Designing an antibody Fv against an ACT domain-containing protein

Our target is an ACT domain-containing protein from Peptostreptococcaceae, possibly just one domain of it: MRTLNFTLRNGMDSMVRVMSLLRRKGFDIKQIRLSGNMLEFEIAEEFSMTVLNNVSKLADVTYIAA

Our starting Fv, with heavy (H:) and light (L:) chains each numbered sequentially, is: VH: QVQLQESGPGLVKPSETLSLTCTVSGGSISSSYYEWGWIRQPPGKGLEWIGSIFFTGIATYNPSLKSRVTISVDTSKNQFSLKMNSMTAADTAVYYCARQSFGYDSDTGLIYGLIADYWGQGTLVTVSS VL: QSALTQPPSVSGAPGQRVAISCTGSSANILAWNYIHWYQQLPRTAPKLLIYGDSNRASGVPDRFSGSQSGTSASLVITGLQPEDEADYFCQSFEFNRGIYVFGTGTKVTVL

Here is the predicted structure of the unmutated complex.
Amino acid sequence: MRTLNFTLRNGMDSMVRVMSLLRRKGFDIKQIRLSGNMLEFEIAEEFSMTVLNNVSKLADVTYIAA
Amino acid sequence: QVQLQESGPGLVKPSETLSLTCTVSGGSISSSYYEWGWIRQPPGKGLEWIGSIFFTGIATYNPSLKSRVTISVDTSKNQFSLKMNSMTAADTAVYYCARQSFGYDSDTGLIYGLIADYWGQGTLVTVSS
Amino acid sequence: QSALTQPPSVSGAPGQRVAISCTGSSANILAWNYIHWYQQLPRTAPKLLIYGDSNRASGVPDRFSGSQSGTSASLVITGLQPEDEADYFCQSFEFNRGIYVFGTGTKVTVL
């Protein structure tokens, strides 16, 4: 299991779009948390890069830059 | 204080199309927190989810019913609707509309959804000649 | 394939404890998904009772509790009351398929 974290532009509205994408693509996720604009959830390790790549392309998502 | 009310015919002939409407009052159908669903219950039997629709028009369906079901939304009337083709006696049931929540808990940040947190009264639809 | 199986009926005297199981047809359904519970009083629509395995909906007495363990979830009613006589349904939302799955339903009879 691996936890992914995303910063969203518009809280719950952006979260719904992310969730809709993941449902359409058929990924299992759990432990979904939204704190303000910080979205996190757990997925199986083998899908982590695919999910990261798909979700990061949404306009609703900004990464935390290092 | 949100209320859901089903409307439509109580009797449908075999092979014909069922058409039901759910009117939402006390709240807006245009909400990021909710989907709007149809659930049915044959007399004396369990609950079967038919399908759900988001206010943008994106719908999901029970795979066993998908070939003959269409759900639509009219945000200007605060309504969503069900069409089910090719009705048979096995489709006789109480049909409920429901509000379906993502189940967001702002205290913990957890999303438990999706759950049906408000239900209409239900309407009996009988399929008979 | 996804199914949630419940016993058809359980019974108890007033004040007793009853438990209702909800068992997934595959090991994955409960590993990835929360279980929610609904109460349906005679000739009424279902009402949300428990969500997220163990959280009581607003106004639900604490004699109702839920838990999940592996491939099974449980609804427990302690201090059984005559007004608890109803049908009870578990439900999951399978995120990966985008579908709602209801349990087969359990009739609780108060003796």
């Amino acid at each position: 299991m691996r936890t992914l974290n995303f910063t969203l532009r518009n809280g719950m509205d952006s979260m719904v779009r992310v969730m809709s994408l993941l449902r359409r693509k058929g990924f299992d996720i759990k432990q979904i948390r939204l704190s303000g604009n910080m979205l996190e959830f757990e997925i199986a390790e083998e899908f982590s890069m695919t999910v990261l790549n798909n979700v990061s392309k949404l306009a609703d998502v900004t990464y935390i830059a290092a | 204080q949100v209320q859901l009310q089903e409307s439509g015919p109580g009797l449908v002939k075999p092979s014909e199309t069922l058409s039901l409407t759910c009117t939402v009052s006390g709240g807006s159908i245009s909400s990021s927190y909710y989907e709007w669903g149809w659930i049915r219950q044959p007399p004396g039997k369990g609950l079967e989810w038919i399908g759900s629709i988001f206010f943008t028009g994106i719908a999901t369906y029970n795979p066993s019913l998908k070939s003959r079901v269409t759900i639509s939304v009219d945000t200007s009337k605060n309504q969503f609707s069900l069409k089910m083709n090719s009705m048979t006696a096995a489709d006789t049931a109480v049909y409920y509309c429901a509000r379906q929540s993502f189940g967001y808990d702002s205290d913990t940040g957890l999303i438990y959804g999706l759950i049906a947190d408000y239900w209409g009264q239900g309407t009996l639809v009988t399929v008979s000649s | 394939q996804s199914a949630l199986t419940q016993p058809p009926s359980v019974s108890g005297a007033p004040g007793q404890r009853v438990a209702i199981s909800c068992t997934g047809s595959s090991a994955n359904i409960l590993a990835w998904n929360y279980i929610h519970w609904y109460q349906q009083l005679p000739r009424t629509a279902p009402k949300l009772l428990i969500y997220g395995d163990s959280n009581r909906a607003s106004g639900v007495p604490d004699r109702f509790s839920g838990s999940q363990s592996g491939t099974s979830a449980s609804l427990v009613i302690t201090g059984l009351q005559p007004e608890d006589e109803a049908d009870y349904f578990c439900q999951s939302f399978e995120f990966n398929r985008g579908i709602y799955v209801f349990g087969t339903g359990t009739k609780v009879t108060v003796l």

Every structure and binding outcome here is a computational prediction, and none is a measurement.

Step 1. Predicted affinity for the L:F95V variant goes down relative to the starting design, our running best. In CDR-L3, L:F95 lies against the target's M19, L22 and R23 on a helix, and I29 in a loop. Valine is also hydrophobic, but probably too short to span that patch. The model cannot place this variant reliably, so its contacts are unknown.

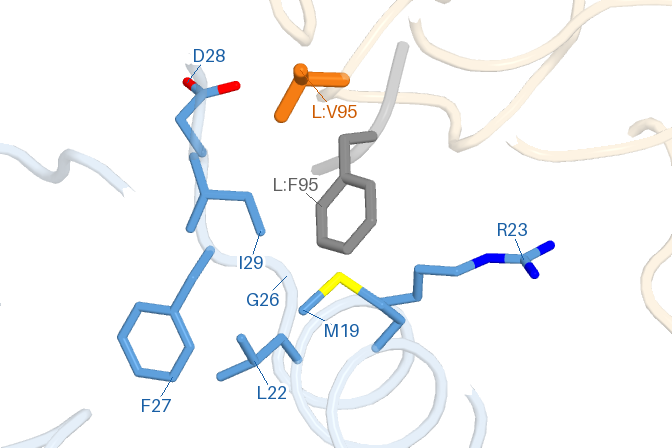
L:F95V is overlaid on the earlier design's pose near M19, L22, R23 and I29, with the old side chain gray, the new one orange and target residues blue. These views use one predicted model apiece and draw its polar contacts as dashes; the text follows the consensus of the predictions, so the two can differ.

Step 2. If we introduce H:Y104W, the prediction is looser binding. This CDR-H3 tyrosine touches the target's M12 and L34 and hydrogen-bonds to the backbone of L34. Tryptophan keeps only M12, while H:F102 loses M12 and L:W32 loses I29. The larger ring seems a poorer fit beside the target's strand.

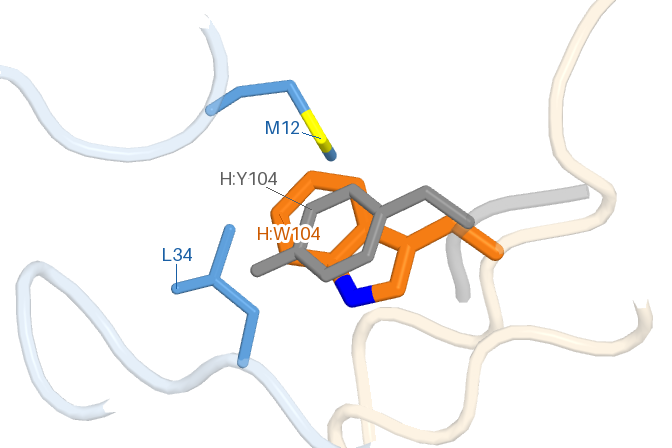
H:Y104W is shown with the target's M12 and L34.

Step 3. For L:W32Y together with L:F95M, the model expects binding to fall. In CDR-L1, tryptophan covers the target's M1, D28, I29 and K30, whereas tyrosine reaches only K30. Methionine at L:95 keeps M19 and I29 but lets go of L22 and R23. Although H:F102 picks up M19, both changed sites cover less of the target, and either could be responsible.

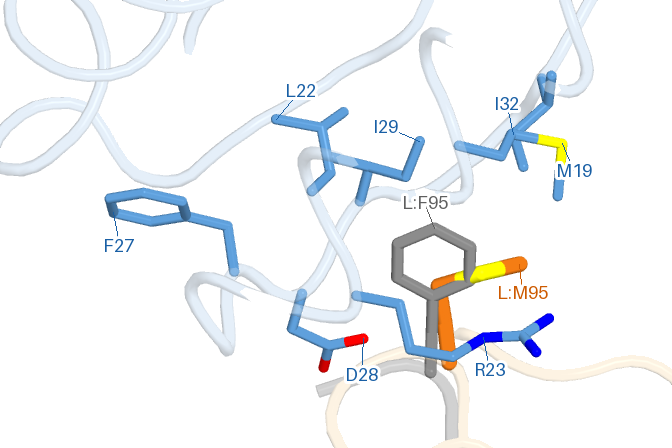
L:F95M is shown with the target's M19, L22, R23 and I29.

Step 4. Predicted affinity drops for the variant carrying H:L114I and L:N96Y. In the running best, H:L114 of CDR-H3 only grazes the target's R23, and L:N96 of CDR-L3 rests against D28. A bulky tyrosine might crowd that loop, but with two changes and no dependable model of the complex, we cannot assign the cause.

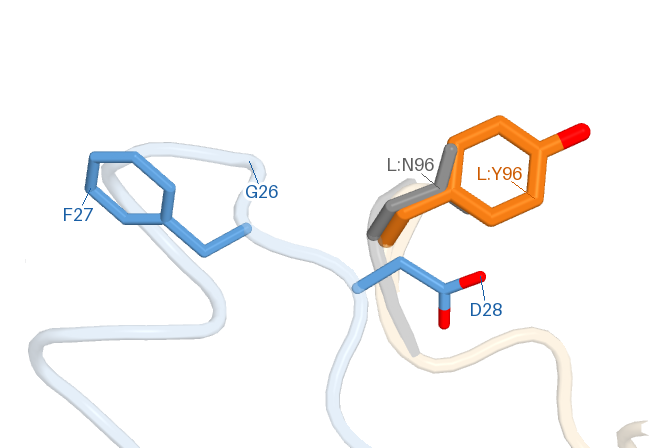
L:N96Y is shown beside the target's G26, F27 and D28.

Step 5. If we introduce H:S32A and H:L114I, we see looser predicted binding. The CDR-H1 serine touches and hydrogen-bonds to the target's D13. Alanine has no hydroxyl and merely brushes D13 and V16, while H:114 stays marginal to R23. Elsewhere, H:F102 loses M12 and H:Y104 loses its packing against L34. The missing hydrogen bond may matter, but neither change is tested alone.

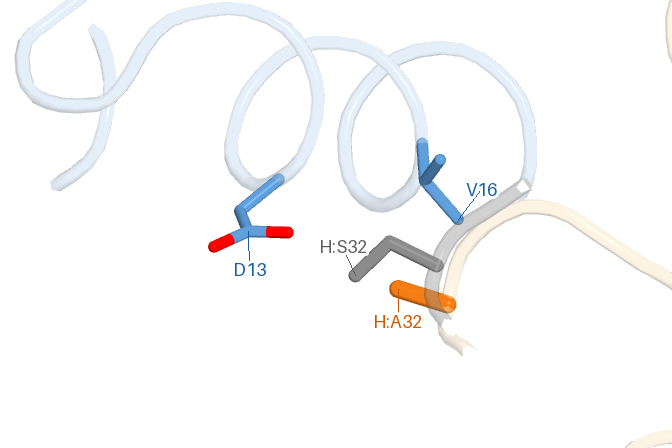
H:S32A is shown with the target's D13 and V16.

Step 6. For H:Y104D, the model expects binding to fall sharply. We exchange the ring that lies against the target's M12 and L34 for a short, charged side chain, and no trustworthy pose emerges. Aspartate is presumably costly to bury beside these hydrophobic residues, and too short to reproduce tyrosine's hydrogen bond.

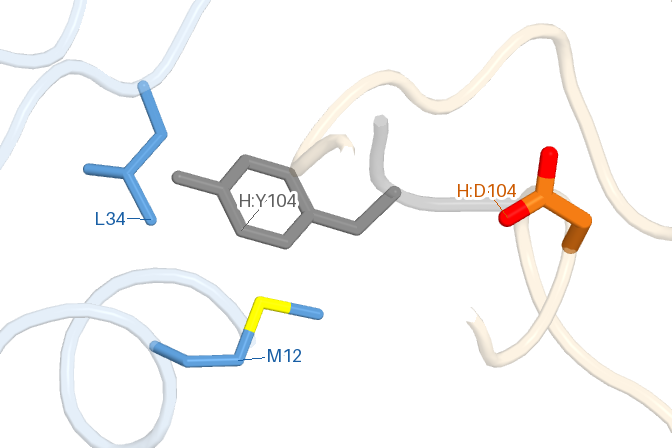
H:Y104D is overlaid on the earlier design's pose beside the target's M12 and L34.

Step 7. Predicted affinity for the L:F95T variant goes down a long way. Again we remove the ring from the target's M19, L22, R23 and I29, and the placement becomes uncertain. Threonine is about the size of valine but carries a hydroxyl, so its larger penalty suggests that this patch dislikes polarity as well as lost bulk.

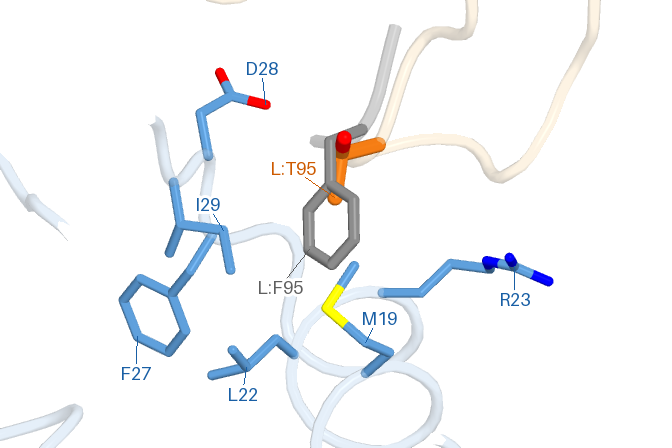
L:F95T is shown with the target's M19, L22, R23 and I29.

Step 8. If we introduce H:E35Y and H:I111A, the prediction is much looser binding. H:E35, in CDR-H1, forms a salt bridge with the target's R23. H:I111, in CDR-H3, sits against M15 and I32 and pairs its backbone with that of I32. The changes remove a complementary charge and a hydrophobic side chain at once. Either loss could hurt, and the model gives no reliable pose to examine.

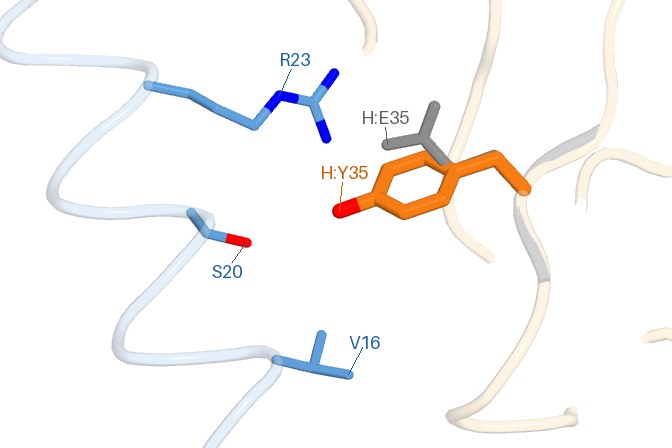
H:E35Y is overlaid on the earlier design's pose near the target's V16, S20 and R23.

Step 9. For L:G98P, the model expects binding to decline. Glycine and proline alike make only glancing contact with the target's R23, so the local contacts explain little. However, L:W32 loses D28 and I29. Proline restricts the backbone, and may reshape CDR-L3 enough to disturb the neighboring loop.

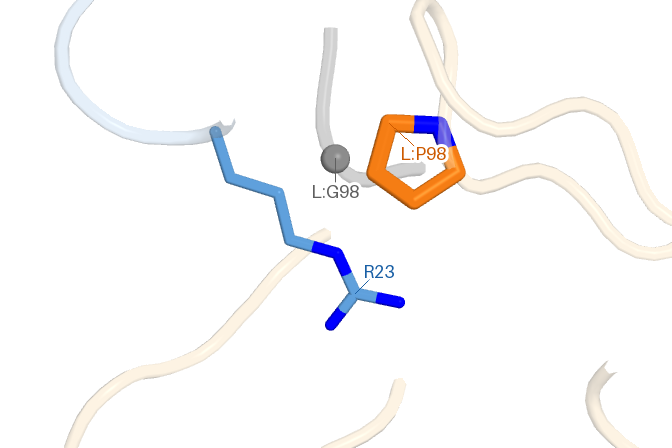
L:G98P is shown with the target's R23.

Step 10. Predicted affinity for the H:Y104F variant goes down. Here we remove just the hydroxyl. The ring still touches the target's L34, but the hydrogen bond to its backbone and the contact with M12 are gone. Taken with tryptophan and aspartate, this suggests that the site needs both a ring of the right size and a well-placed hydroxyl.

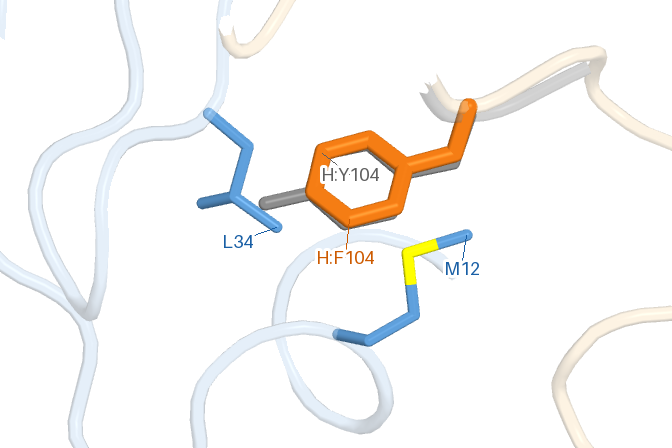
H:Y104F is shown with the target's M12 and L34.

Step 11. If we introduce L:F95K, we see far looser predicted binding. The model cannot settle on a pose. Lysine is long, but it would bring a positive charge to the target's hydrophobic M19, L22 and I29, right beside the positive R23. The likely lesson from all our changes at L:95 is that the patch wants a broad, nonpolar surface.

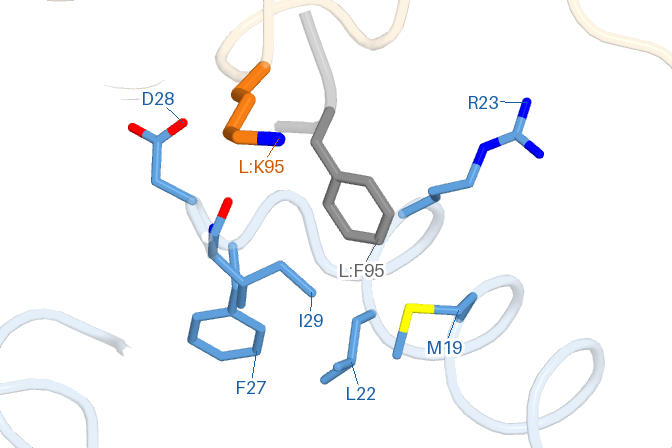
L:F95K is overlaid on the earlier design's pose near the target's M19, L22, R23 and I29.

Step 12. For H:T60F, the model expects binding to rise. This CDR-H2 threonine scarcely reaches the target's R23, whereas phenylalanine lies against both S20 and R23. The ring plausibly fills spare room along the helix, and aromatic faces make good partners for arginine. Meanwhile, H:F102 trades M12 for M19, and H:S32 loses its packing against D13. We carry H:T60F forward in the new running best.

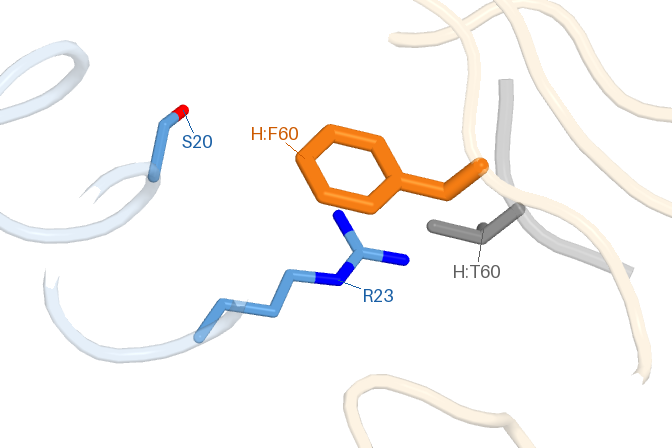
H:T60F is shown with the target's S20 and R23.

Step 13. Predicted affinity goes up for the variant adding H:Y33R and L:G98S. In CDR-H1, arginine keeps tyrosine's contact with the target's M12 and adds a salt bridge to D13. At L:98, glycine's backbone hydrogen-bonds to R23 in the running best, and serine now bonds to it through its side chain. H:S32 also regains its packing against D13, H:F54 gains S20 and H:I111 gains M12. The salt bridge is an attractive explanation, but we cannot divide the credit. Both changes join the running best.

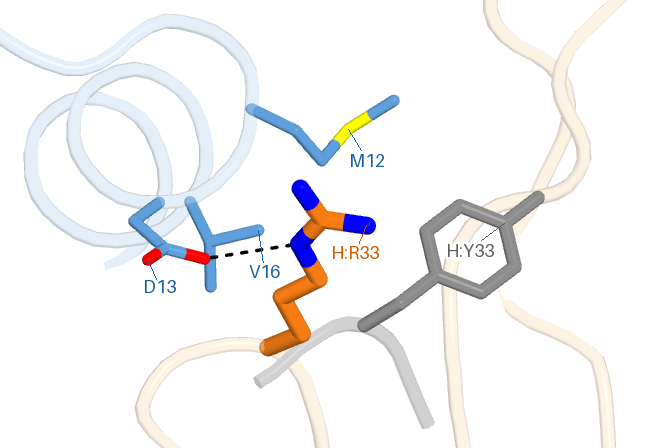
H:Y33R is shown with the target's M12, D13 and V16.

Step 14. If we introduce H:S32K, the prediction is essentially steady binding. Lysine still touches the target's D13, but loses serine's hydrogen bond and forms no salt bridge. Perhaps that bond is dispensable with H:R33 already engaging D13. The running best keeps its serine.

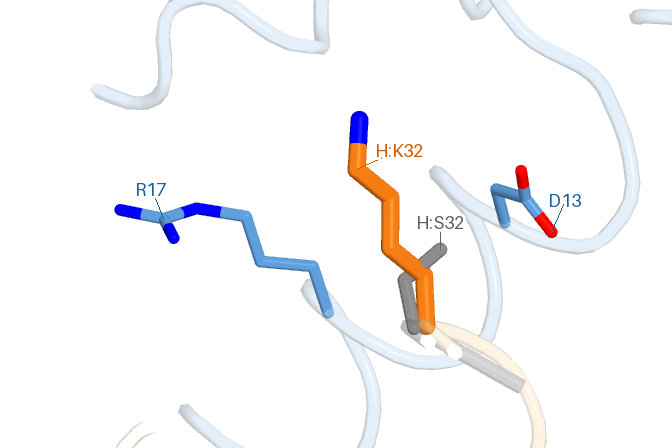
H:S32K is shown with the target's D13 and R17.

Step 15. For H:I58N with H:F102Y, the model expects binding to roughly hold. In CDR-H2, asparagine touches the target's R24 just as isoleucine does. In CDR-H3, tyrosine keeps phenylalanine's contacts with M15, V16 and M19 and adds a hydrogen bond to R23, while L:S98 gains packing against R23. These additions bring no clear benefit, and we keep neither change.

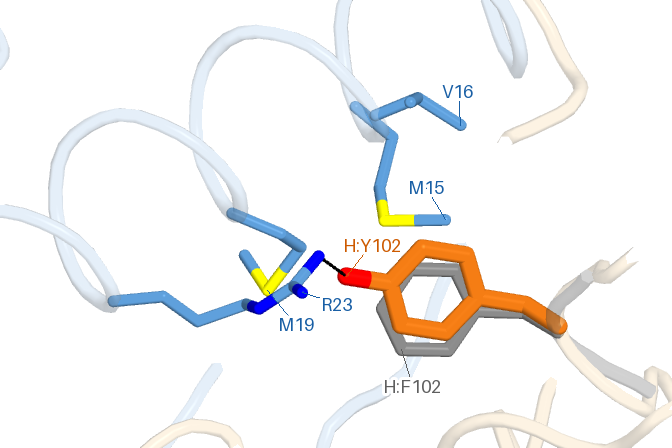
H:F102Y is shown with the target's M15, V16, M19 and R23.

Step 16. Predicted affinity stays about the same for the variant combining H:F54Y and H:F102Y. The CDR-H2 ring at H:54 keeps the target's V16 and swaps S20 for R17. H:Y102 again covers M15, V16 and M19 and bonds to R23, and L:F95 picks up I32. The two hydroxyls appear to be tolerated together, and the running best is unchanged.

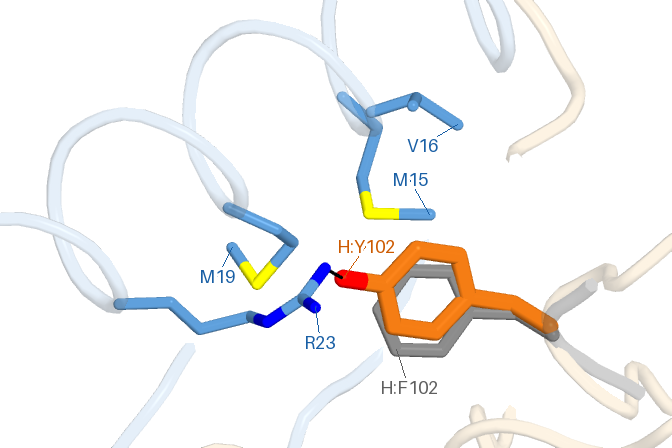
H:F102Y, here paired with H:F54Y, is shown with the target's M15, V16, M19 and R23.

Step 17. If we introduce H:F102Y alone, we see little change in predicted binding. The ring still covers the target's M15, V16 and M19, and L:S98 gains packing against R23, but this time tyrosine makes no hydrogen bond to R23. With or without that bond, the outcome is similar, so the ring probably does the work. We keep phenylalanine.

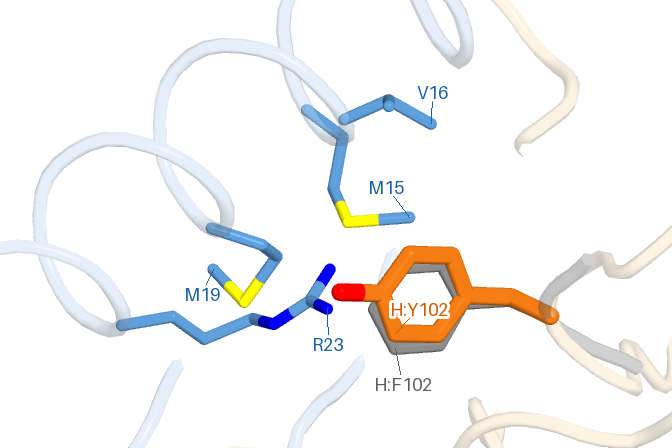
H:F102Y on its own is shown with the target's M15, V16, M19 and R23.

Our best design overall comes from step 13 and carries H:T60F, H:Y33R and L:G98S. Its interface is modelled with confidence, and it is predicted to bind far better than the starting Fv.

Here is its sequence: VH: QVQLQESGPGLVKPSETLSLTCTVSGGSISSSRYEWGWIRQPPGKGLEWIGSIFFTGIAFYNPSLKSRVTISVDTSKNQFSLKMNSMTAADTAVYYCARQSFGYDSDTGLIYGLIADYWGQGTLVTVSS VL: QSALTQPPSVSGAPGQRVAISCTGSSANILAWNYIHWYQQLPRTAPKLLIYGDSNRASGVPDRFSGSQSGTSASLVITGLQPEDEADYFCQSFEFNRSIYVFGTGTKVTVL

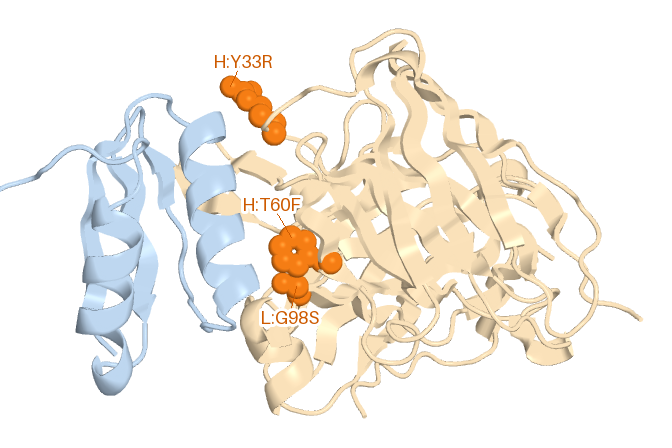
The whole final complex is shown with the target pale blue, the binder pale orange and the side chains that differ from the start as orange spheres.

So what does this target want? The predictions favor aromatic rings along its helix: phenylalanine at L:95 over M19, L22, R23 and I29, phenylalanine at H:60 against R23 and R24, and either phenylalanine or tyrosine at H:102 over M15, V16 and M19. At the neighboring strand, they favor tyrosine at H:104, whose hydroxyl appears to anchor it to the L34 backbone. H:G109 and H:I111 add backbone pairing with L34 and I32, and the isoleucine supplies hydrophobic cover.

Around that core, the favored design gives the target's charges suitable partners: H:R33 for D13, and H:E35 and L:S98 for R23, though none of these is tested in isolation. The predictions argue against small, polar or charged side chains at L:95, any of the replacements tried at H:104, proline at L:98, and giving up H:E35 and H:I111 together. They favor extending nonpolar contact where there is room, while preserving the rings and polar bonds that already fit.